Side-chain swaps in a nanobody against a YopX domain protein

The target is a YopX protein domain-containing protein from Acidaminococcaceae, and the sequence used here may be one domain of it.

Target sequence: MVKVKAKDKECWKIWHYGTMESPSVMKVNGCSVAVVPRTVCESTGLTCKGREVYENDWLAVEGDGETHKFLVAWGETEFRAFEDETISYDLQNVLKSKTCRIIGNLYD

The site combines hydrophobic side chains, many on strands, with glutamates in loops. The binder is a nanobody with three binding loops, CDR1 to CDR3.

Starting nanobody: EVQLVESGGGLVQAGGSLGLSCSASGLTDTIKAMGWYRQAPGKQREFVARIIAEDFTLYADTVKGRFTISRDNAKNTVYLQMNSLKPEDTAVYYCSSRGLGNKEYWGQGTLVTVSS

Computed backbone of the complex, before any changes:
Amino acid sequence: MVKVKAKDKECWKIWHYGTMESPSVMKVNGCSVAVVPRTVCESTGLTCKGREVYENDWLAVEGDGETHKFLVAWGETEFRAFEDETISYDLQNVLKSKTCRIIGNLYD
Amino acid sequence: EVQLVESGGGLVQAGGSLGLSCSASGLTDTIKAMGWYRQAPGKQREFVARIIAEDFTLYADTVKGRFTISRDNAKNTVYLQMNSLKPEDTAVYYCSSRGLGNKEYWGQGTLVTVSS
Repeated sequence: MVKVKAKDKECWKIWHYGTMESPSVMKVNGCSVAVVPRTVCESTGLTCKGREVYENDWLAVEGDGETHKFLVAWGETEFRAFEDETISYDLQNVLKSKTCRIIGNLYD
Repeated sequence: EVQLVESGGGLVQAGGSLGLSCSASGLTDTIKAMGWYRQAPGKQREFVARIIAEDFTLYADTVKGRFTISRDNAKNTVYLQMNSLKPEDTAVYYCSSRGLGNKEYWGQGTLVTVSS
């Protein structure tokens, strides 16, 4: 079972959470909902302060008076936290930061 | 099902440039990311570049500044522009795509040989 979120086909302000029935349809609480396939973001199985972390989420961490932003994306064999085009960090380590929070998603 | 076909490989002298392309067909609206990997003889396949969504790009440290990945969503095609090529860049270059359920599809590969 792969938990996902994706954008509603008709209204891109709406995220649906559930599982995929087909490439463009999710099952959400027993109902079939049309979604935009390229916006399907898979759950990482990890949480940030009780909120589930999904593929393409943006994370923020405060350090040295700056906000550091990380994109949650697939690396070679696992989801990782990418700070820029080349630098990635272990996702679980980033999520352990006291200031880590989910601030959005790439498809917002 | 997604099928990937690479093109553009060949022989080039060190310091030269070469452009690769990769066309996707099949269930292409399910593709979330496209990218390039490479494998030199006797070595493990390594990440080169990936593009997510429309314009978020990732590069291996060894190619940053020399290689540029880009995408034409209307043609379902990803490109890899390789500049300032070195003999160390000699490898079979594979196009990849990632979609639902972490399903990855791979092309057949195209050989790039960089002579000194």

Residues are numbered sequentially along each chain, not by an antibody scheme. All structures are computer models, and all binding effects are predicted from them rather than measured. Each variant is made from the current lead, initially the starting nanobody, and compared with it.

The first variant swaps threonine 30 to arginine in CDR1 and phenylalanine 56 to asparagine in CDR2. Thr30 rests against the target's Pro23, and Phe56 against its Trp58 and Leu71. Predicted binding is judged far worse, and the lead stays. The model finds no reliable placement for the variant. Removing a ring from a hydrophobic patch is a plausible cause, though the long arginine may contribute.

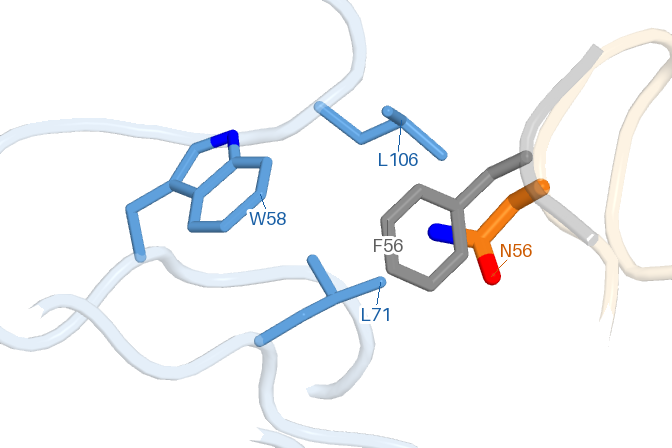
Phenylalanine 56 to asparagine, with the old side chain gray, the new one orange, and target Trp58, Leu71 and Leu106 blue. Here and below, any dashes link polar atoms that lie close in one sampled model; the text follows the consensus of the predictions, so the two can differ.

In CDR2, the next swaps are alanine 53 to serine and leucine 58 to phenylalanine. Ala53 touches target Tyr107, while Leu58 meets target Phe82 and Glu85. What the pair does, in the prediction, is reduce binding sharply, so it is dropped. No dependable complex emerges, and contacts cannot say which swap is responsible.

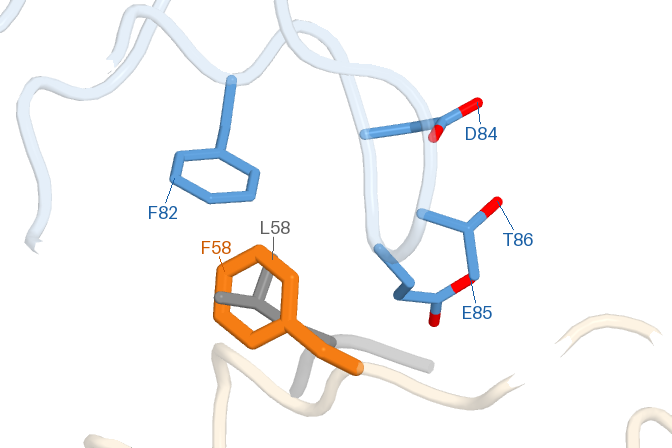
Leucine 58 to phenylalanine, beside target Phe82, Asp84, Glu85 and Thr86.

Another variant pairs leucine 58 to phenylalanine with phenylalanine 56 to tyrosine. The old leucine lies against target Phe82 and Glu85, the old phenylalanine against target Trp58 and Leu71. The predicted call is greatly enhanced binding, and this becomes the current lead. Both positions keep their partners, while Tyr56 adds target Leu106 and Phe58 adds target Ala73. Elsewhere, binder Tyr37 gains a hydrogen bond to target Glu76. The two rings probably cover the hydrophobic surface more fully, and the previous loss now points toward Ser53 or that particular pairing.

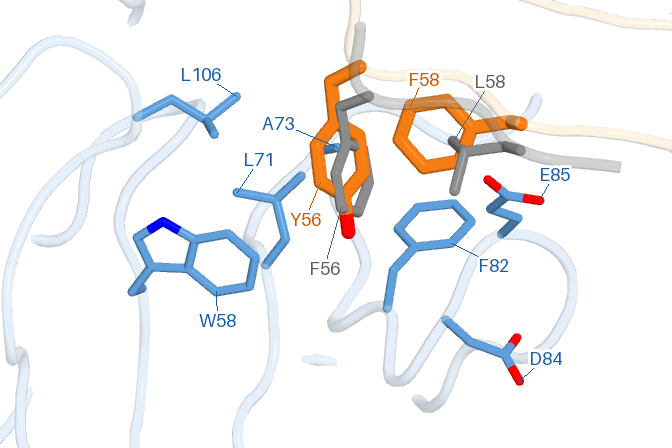
Phenylalanine 56 to tyrosine and leucine 58 to phenylalanine, with target Trp58, Leu71, Ala73, Phe82 and Leu106.

Threonine 57 to asparagine comes with leucine 100 to methionine. Thr57, in CDR2, only grazes target Glu85, and Leu100, in CDR3, contacts target Val2, Met20 and Glu42. In this mutant, modelled binding is diminished, and the lead holds. Asn57 remains marginal, Met100 loses target Val2, and binder Lys32 and Tyr37 give up some packing. A flexible methionine may fill this spot less well than a branched leucine.

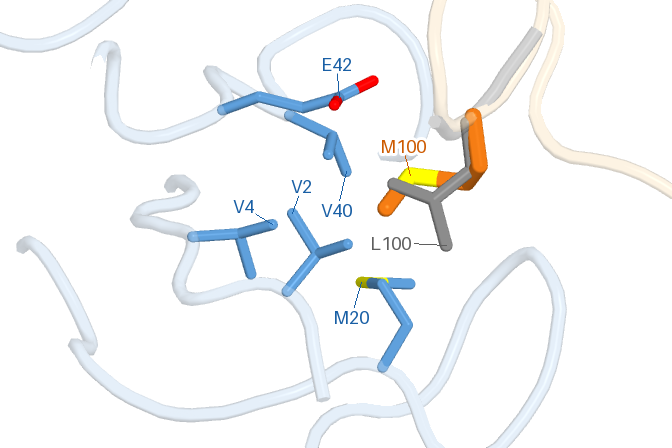
Leucine 100 to methionine, among target Val2, Val4, Met20, Val40 and Glu42.

Next are threonine 30 to tryptophan and alanine 53 to tryptophan. In the current lead, these small residues touch target Val40 and Tyr107, respectively. Binding-wise, the variant is predicted to be severely impaired, and it is set aside. Its position on the target is uncertain, perhaps because one or both sites lack room for so large a ring.

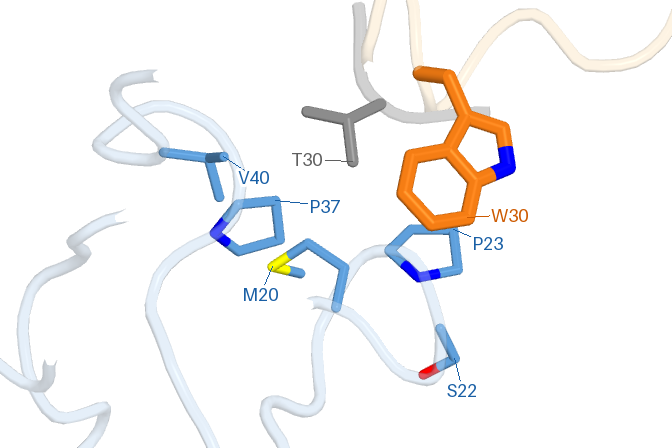
Threonine 30 to tryptophan, near target Met20, Pro23, Pro37 and Val40.

Tyrosine 59 to phenylalanine in CDR2 is joined by asparagine 102 to histidine in CDR3. Tyr59 touches target Glu85 and shares a backbone hydrogen bond with it, while Asn102 leans on target Trp74. The pair seems to help predicted binding, and both swaps enter the lead. Phe59 keeps the same contacts, which need no hydroxyl. His102 retains target Trp74, reaches target Phe79 and hydrogen bonds to target Glu42, while binder Arg98 shifts a salt bridge from target Glu55 to Glu76. A polar ring plausibly suits this mix of aromatic and acidic neighbours, although neither swap is tested alone.

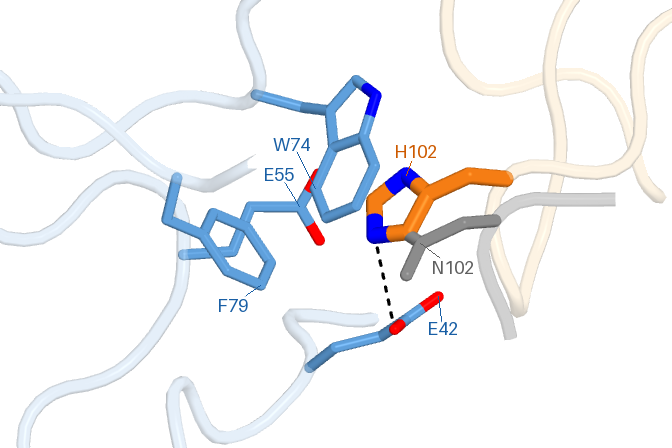
Asparagine 102 to histidine, with target Glu42, Glu55, Trp74 and Phe79.

The following variant swaps tyrosine 56 to isoleucine and phenylalanine 58 to tryptophan. Tyr56 spans target Trp58, Leu71 and Leu106, and Phe58 covers target Ala73 and Phe82. Against the current lead, its computed binding is judged worse, so neither swap stays. Ile56 keeps only target Leu106, while the new tryptophan adds target Leu71 and Glu85. Extra bulk at 58 apparently cannot replace a ring at 56.

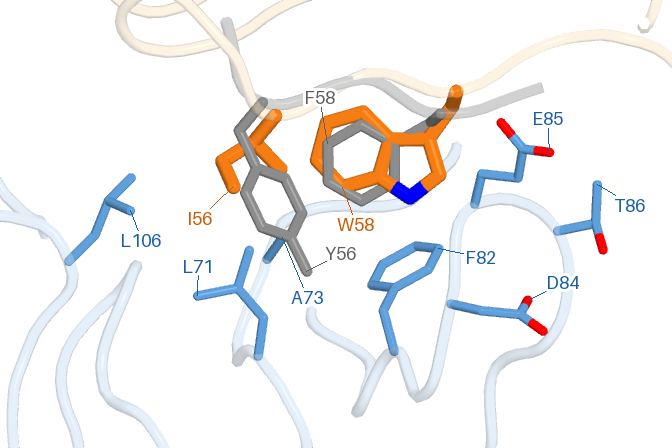
Tyrosine 56 to isoleucine and phenylalanine 58 to tryptophan, with target Leu71, Ala73, Phe82, Glu85 and Leu106.

Now take threonine 28 to isoleucine and leucine 100 to phenylalanine. Thr28, in CDR1, has no lasting contact with the target, and Leu100 touches target Met20 and Glu42. What these swaps do is leave predicted binding about as it was, so the lead is unchanged. Ile28 still finds no steady partner, while Phe100 extends to target Val4 and Val40. The contacts do not explain why the added packing brings no clear gain.

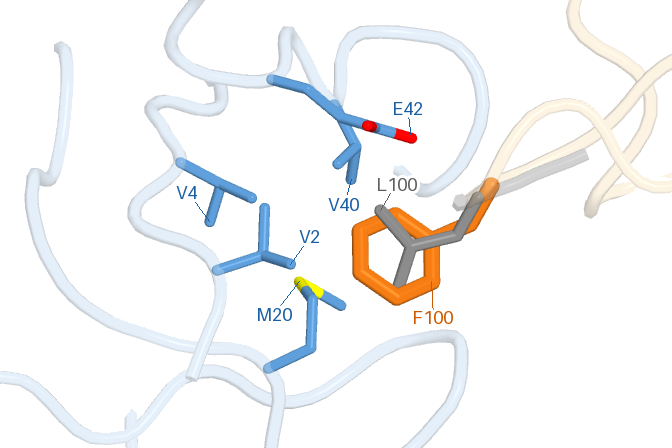
Leucine 100 to phenylalanine, among target Val2, Val4, Met20, Val40 and Glu42.

Phenylalanine 58 to methionine is paired with histidine 102 to tyrosine. Phe58 sits on target Ala73 and Phe82, and His102 bonds to target Glu42 beside Trp74 and Phe79. The predicted call is much reduced binding, and the variant is dropped. Met58 loses target Ala73, Tyr102 hydrogen bonds to target Glu55 instead of Glu42, and binder Phe59 loses its backbone bond to target Glu85. A loosened CDR2 may account for part of the loss.

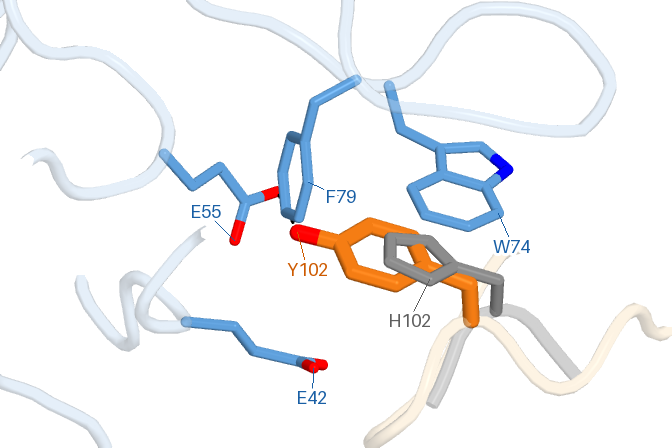
Histidine 102 to tyrosine, with target Glu42, Glu55, Trp74 and Phe79.

Two neighbours change next, phenylalanine 58 to histidine and phenylalanine 59 to serine. The first contacts target Ala73 and Phe82, and the second holds target Glu85 through packing and a backbone bond. For this mutant, expected binding is diminished, and the lead stands. His58 touches target Phe82 and Glu85 but misses Ala73, and Ser59 hydrogen bonds to that glutamate without packing against it. Polar replacements seem to cover this stretch less well.

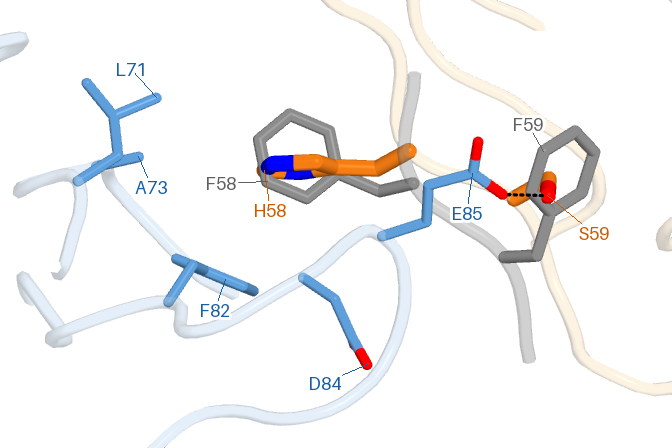
Phenylalanine 58 to histidine and phenylalanine 59 to serine, near target Ala73, Phe82 and Glu85.

Also in CDR2 are arginine 50 to histidine and isoleucine 52 to tyrosine. Arg50 forms a salt bridge with target Glu76, and Ile52 lies against target Leu106. In binding terms, the variant is computed to be heavily impaired and is not kept. No trustworthy arrangement is found. The shorter, mostly neutral histidine probably cannot stand in for arginine, and the tyrosine may crowd its surroundings.

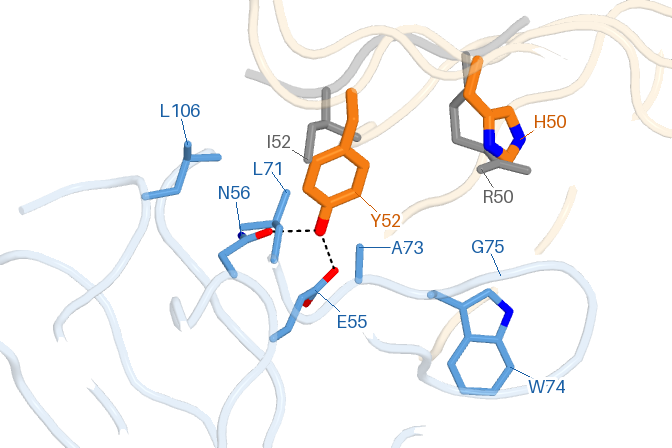
Arginine 50 to histidine and isoleucine 52 to tyrosine, near target Glu55, Trp74, Gly75 and Leu106.

In CDR3, leucine 100 to lysine accompanies histidine 102 to phenylalanine. Leu100 meets target Met20 and Glu42, while His102 bonds to that glutamate and touches target Trp74 and Phe79. These swaps seem to hurt predicted binding badly and are discarded. The model cannot settle on a complex. Lysine would bring charge into a largely hydrophobic patch, and phenylalanine cannot make histidine's hydrogen bond, so either could be responsible.

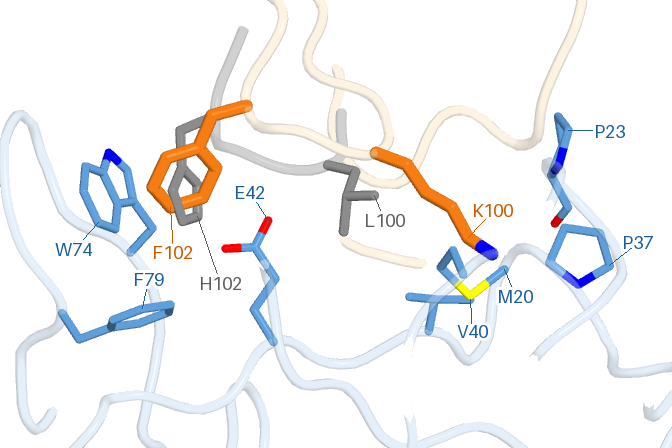
Leucine 100 to lysine and histidine 102 to phenylalanine, overlaid on the earlier design's pose, with target Met20, Glu42, Trp74 and Phe79.

The same loop then takes leucine 100 to arginine and glycine 101 to serine. Leu100 contacts target Met20 and Glu42, and the Gly101 backbone hydrogen bonds to that glutamate. Modelled binding is judged far worse than that of the lead, which stays. No convincing binding geometry results. Positive charge may be unwelcome at 100 despite the nearby acid, or the loop may need a backbone shape that glycine adopts most easily.

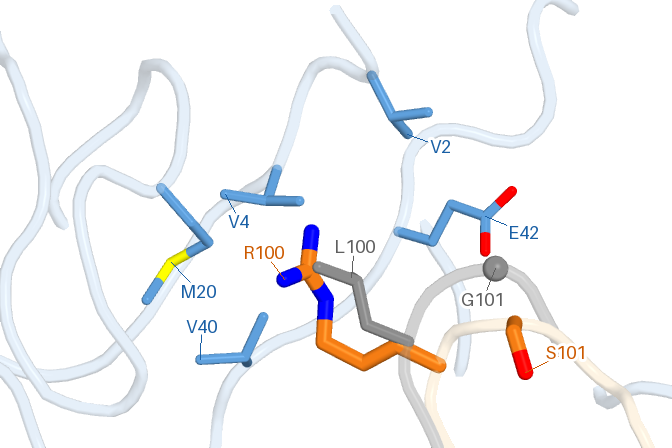
Leucine 100 to arginine and glycine 101 to serine, with target Val2, Val4, Met20, Val40 and Glu42.

Another CDR3 variant combines arginine 98 to tyrosine with leucine 100 to phenylalanine. Arg98 lies on the target's Trp74, bonds to its Gly75 backbone and forms a salt bridge with its Glu76. Leu100 touches target Met20 and Glu42. What the combination does is boost predicted binding, making it the current lead. Tyr98 keeps only target Trp74, while Phe100 adds target Val2, Val4 and Val40. Binder His102 gains a hydrogen bond to target Glu55, and binder Tyr37 and Arg50 let go of target Glu76. Aromatic packing appears to outweigh the lost salt bridges. Since Phe100 gave no clear gain alongside Ile28, the benefit may depend on Tyr98 or on both rings together.

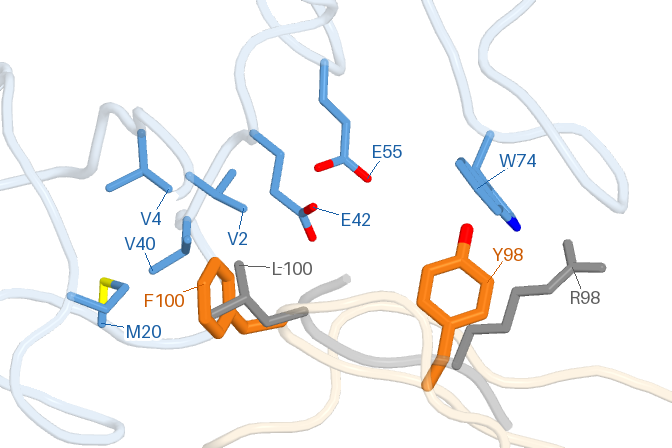
Arginine 98 to tyrosine and leucine 100 to phenylalanine, with target Val2, Val4, Met20, Val40 and Trp74.

Back in CDR2, the swaps are tyrosine 56 to leucine and phenylalanine 58 to isoleucine. Tyr56 contacts target Trp58, Leu71 and Leu106, and Phe58 contacts target Ala73 and Phe82. The prediction is greatly reduced binding, so the lead is retained. Leu56 reaches only target Leu71, Ile58 reaches only target Phe82, and binder Ile52 loses target Leu106. Hydrophobicity alone seems insufficient here without the breadth of the rings.

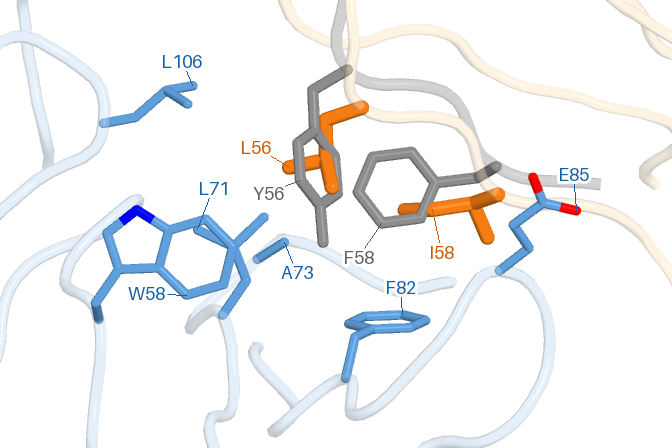
Tyrosine 56 to leucine and phenylalanine 58 to isoleucine, with target Trp58, Leu71, Ala73, Phe82 and Leu106.

In CDR1, isoleucine 31 to serine comes with lysine 32 to glycine. Ile31 merely brushes target Arg38. Lys32 rests against that arginine, bonds to the target's Val40 backbone and forms salt bridges with its Glu42 and Glu55. This mutant's computed binding is steeply diminished, and it is left behind. It cannot be placed with any certainty. Losing the lysine's charge pairing is the likelier cause, given how little Ile31 touches.

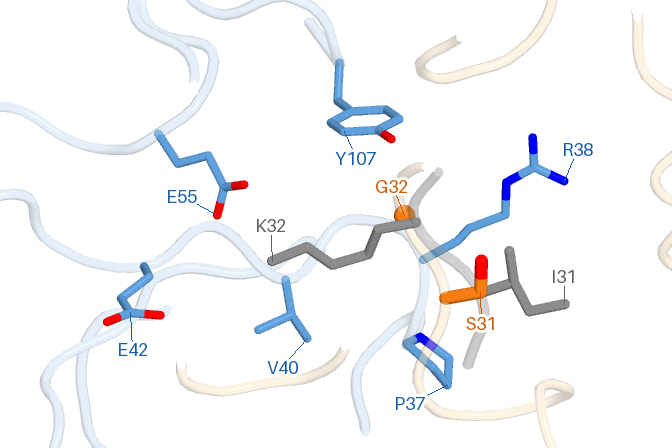
Isoleucine 31 to serine and lysine 32 to glycine, near target Arg38, Val40, Glu42 and Glu55.

Tyrosine 56 to phenylalanine is tried with glycine 101 to aspartate. Tyr56 covers target Trp58, Leu71 and Leu106, and Gly101 bonds through its backbone to target Glu42. Binding-wise, the variant is predicted to be strongly impaired, and the lead holds. The model offers no credible complex. Because the starting nanobody accommodates Phe56, suspicion falls on Asp101, which would put negative charge beside a glutamate and restrict the loop.

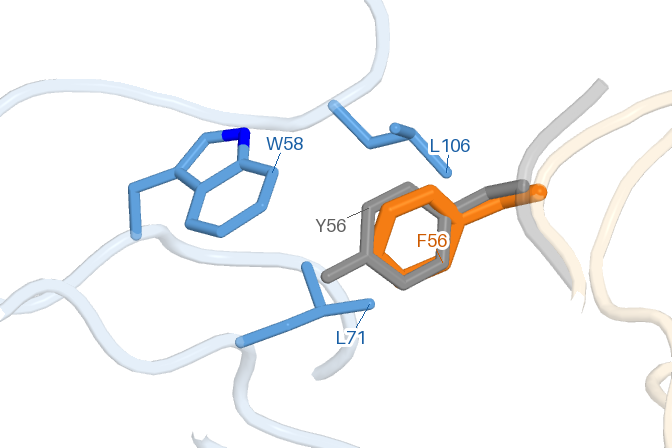
Tyrosine 56 to phenylalanine, beside target Trp58, Leu71 and Leu106.

Lysine 32 to asparagine is combined with phenylalanine 100 to aspartate. Lys32 pairs with target Glu42 and Glu55, and Phe100 sits among target Val2, Val4, Met20, Val40 and Glu42. The swaps seem to hurt modelled binding severely, and neither is kept. The bound arrangement is unresolved. Asparagine cannot form the salt bridges, and aspartate would face hydrophobic and acidic neighbours, so both probably contribute.

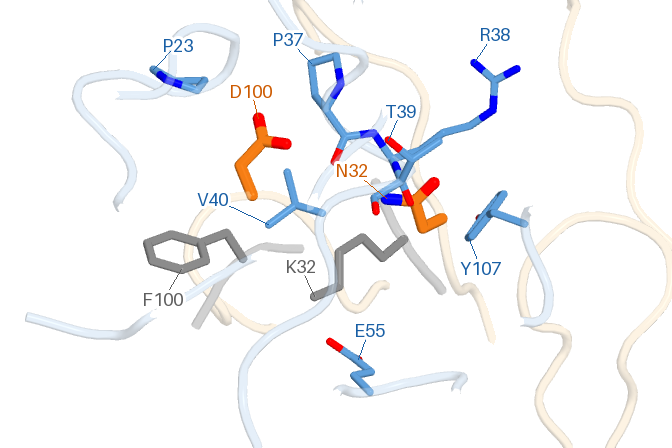
Lysine 32 to asparagine and phenylalanine 100 to aspartate, overlaid on the earlier design's pose, near target Pro37, Arg38, Val40 and Glu55.

The best design overall carries Tyr56, Phe58, Phe59, Tyr98, Phe100 and His102. Its predicted binding is far better than that of the starting nanobody, and its interface is modelled with confidence.

Final nanobody: EVQLVESGGGLVQAGGSLGLSCSASGLTDTIKAMGWYRQAPGKQREFVARIIAEDYTFFADTVKGRFTISRDNAKNTVYLQMNSLKPEDTAVYYCSSYGFGHKEYWGQGTLVTVSS

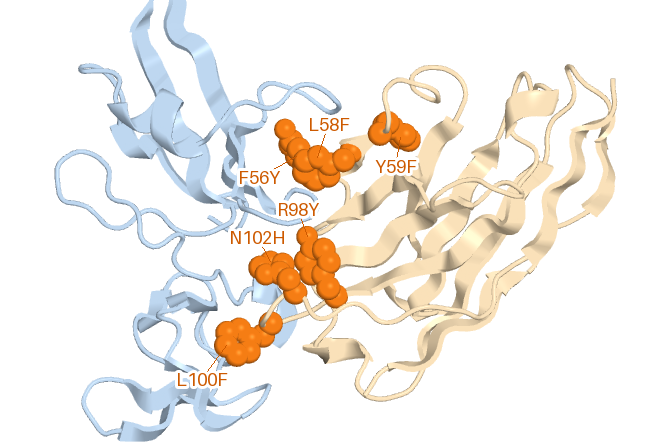
The whole final complex, with the target pale blue, the binder pale orange and the side chains that differ from the start as orange spheres.

For this target, the predictions favor aromatic side chains on the hydrophobic surfaces. In CDR2, that means Tyr56 over target Trp58, Leu71 and Leu106, and Phe58 over target Ala73 and Phe82, with Phe59 holding target Glu85 through packing and a backbone bond. In CDR3, it means Tyr98 against target Trp74 and Phe100 among the target's valines and Met20. They also favor keeping polar partners for the target's acidic pair, Glu42 and Glu55: the positive charge of Lys32, the backbone of Gly101 and the hydrogen-bonding ring of His102. Salt bridges to target Glu76 appear dispensable.

Because the swaps come in pairs, advice on single positions remains an inference. With that caution, the predictions argue against non-aromatic residues at binder positions 56 and 58, charge at 100, replacing Lys32 or Gly101, and bulky rings at 30, 52 or 53, and they favor leaving Arg50 and Ala53 as they are.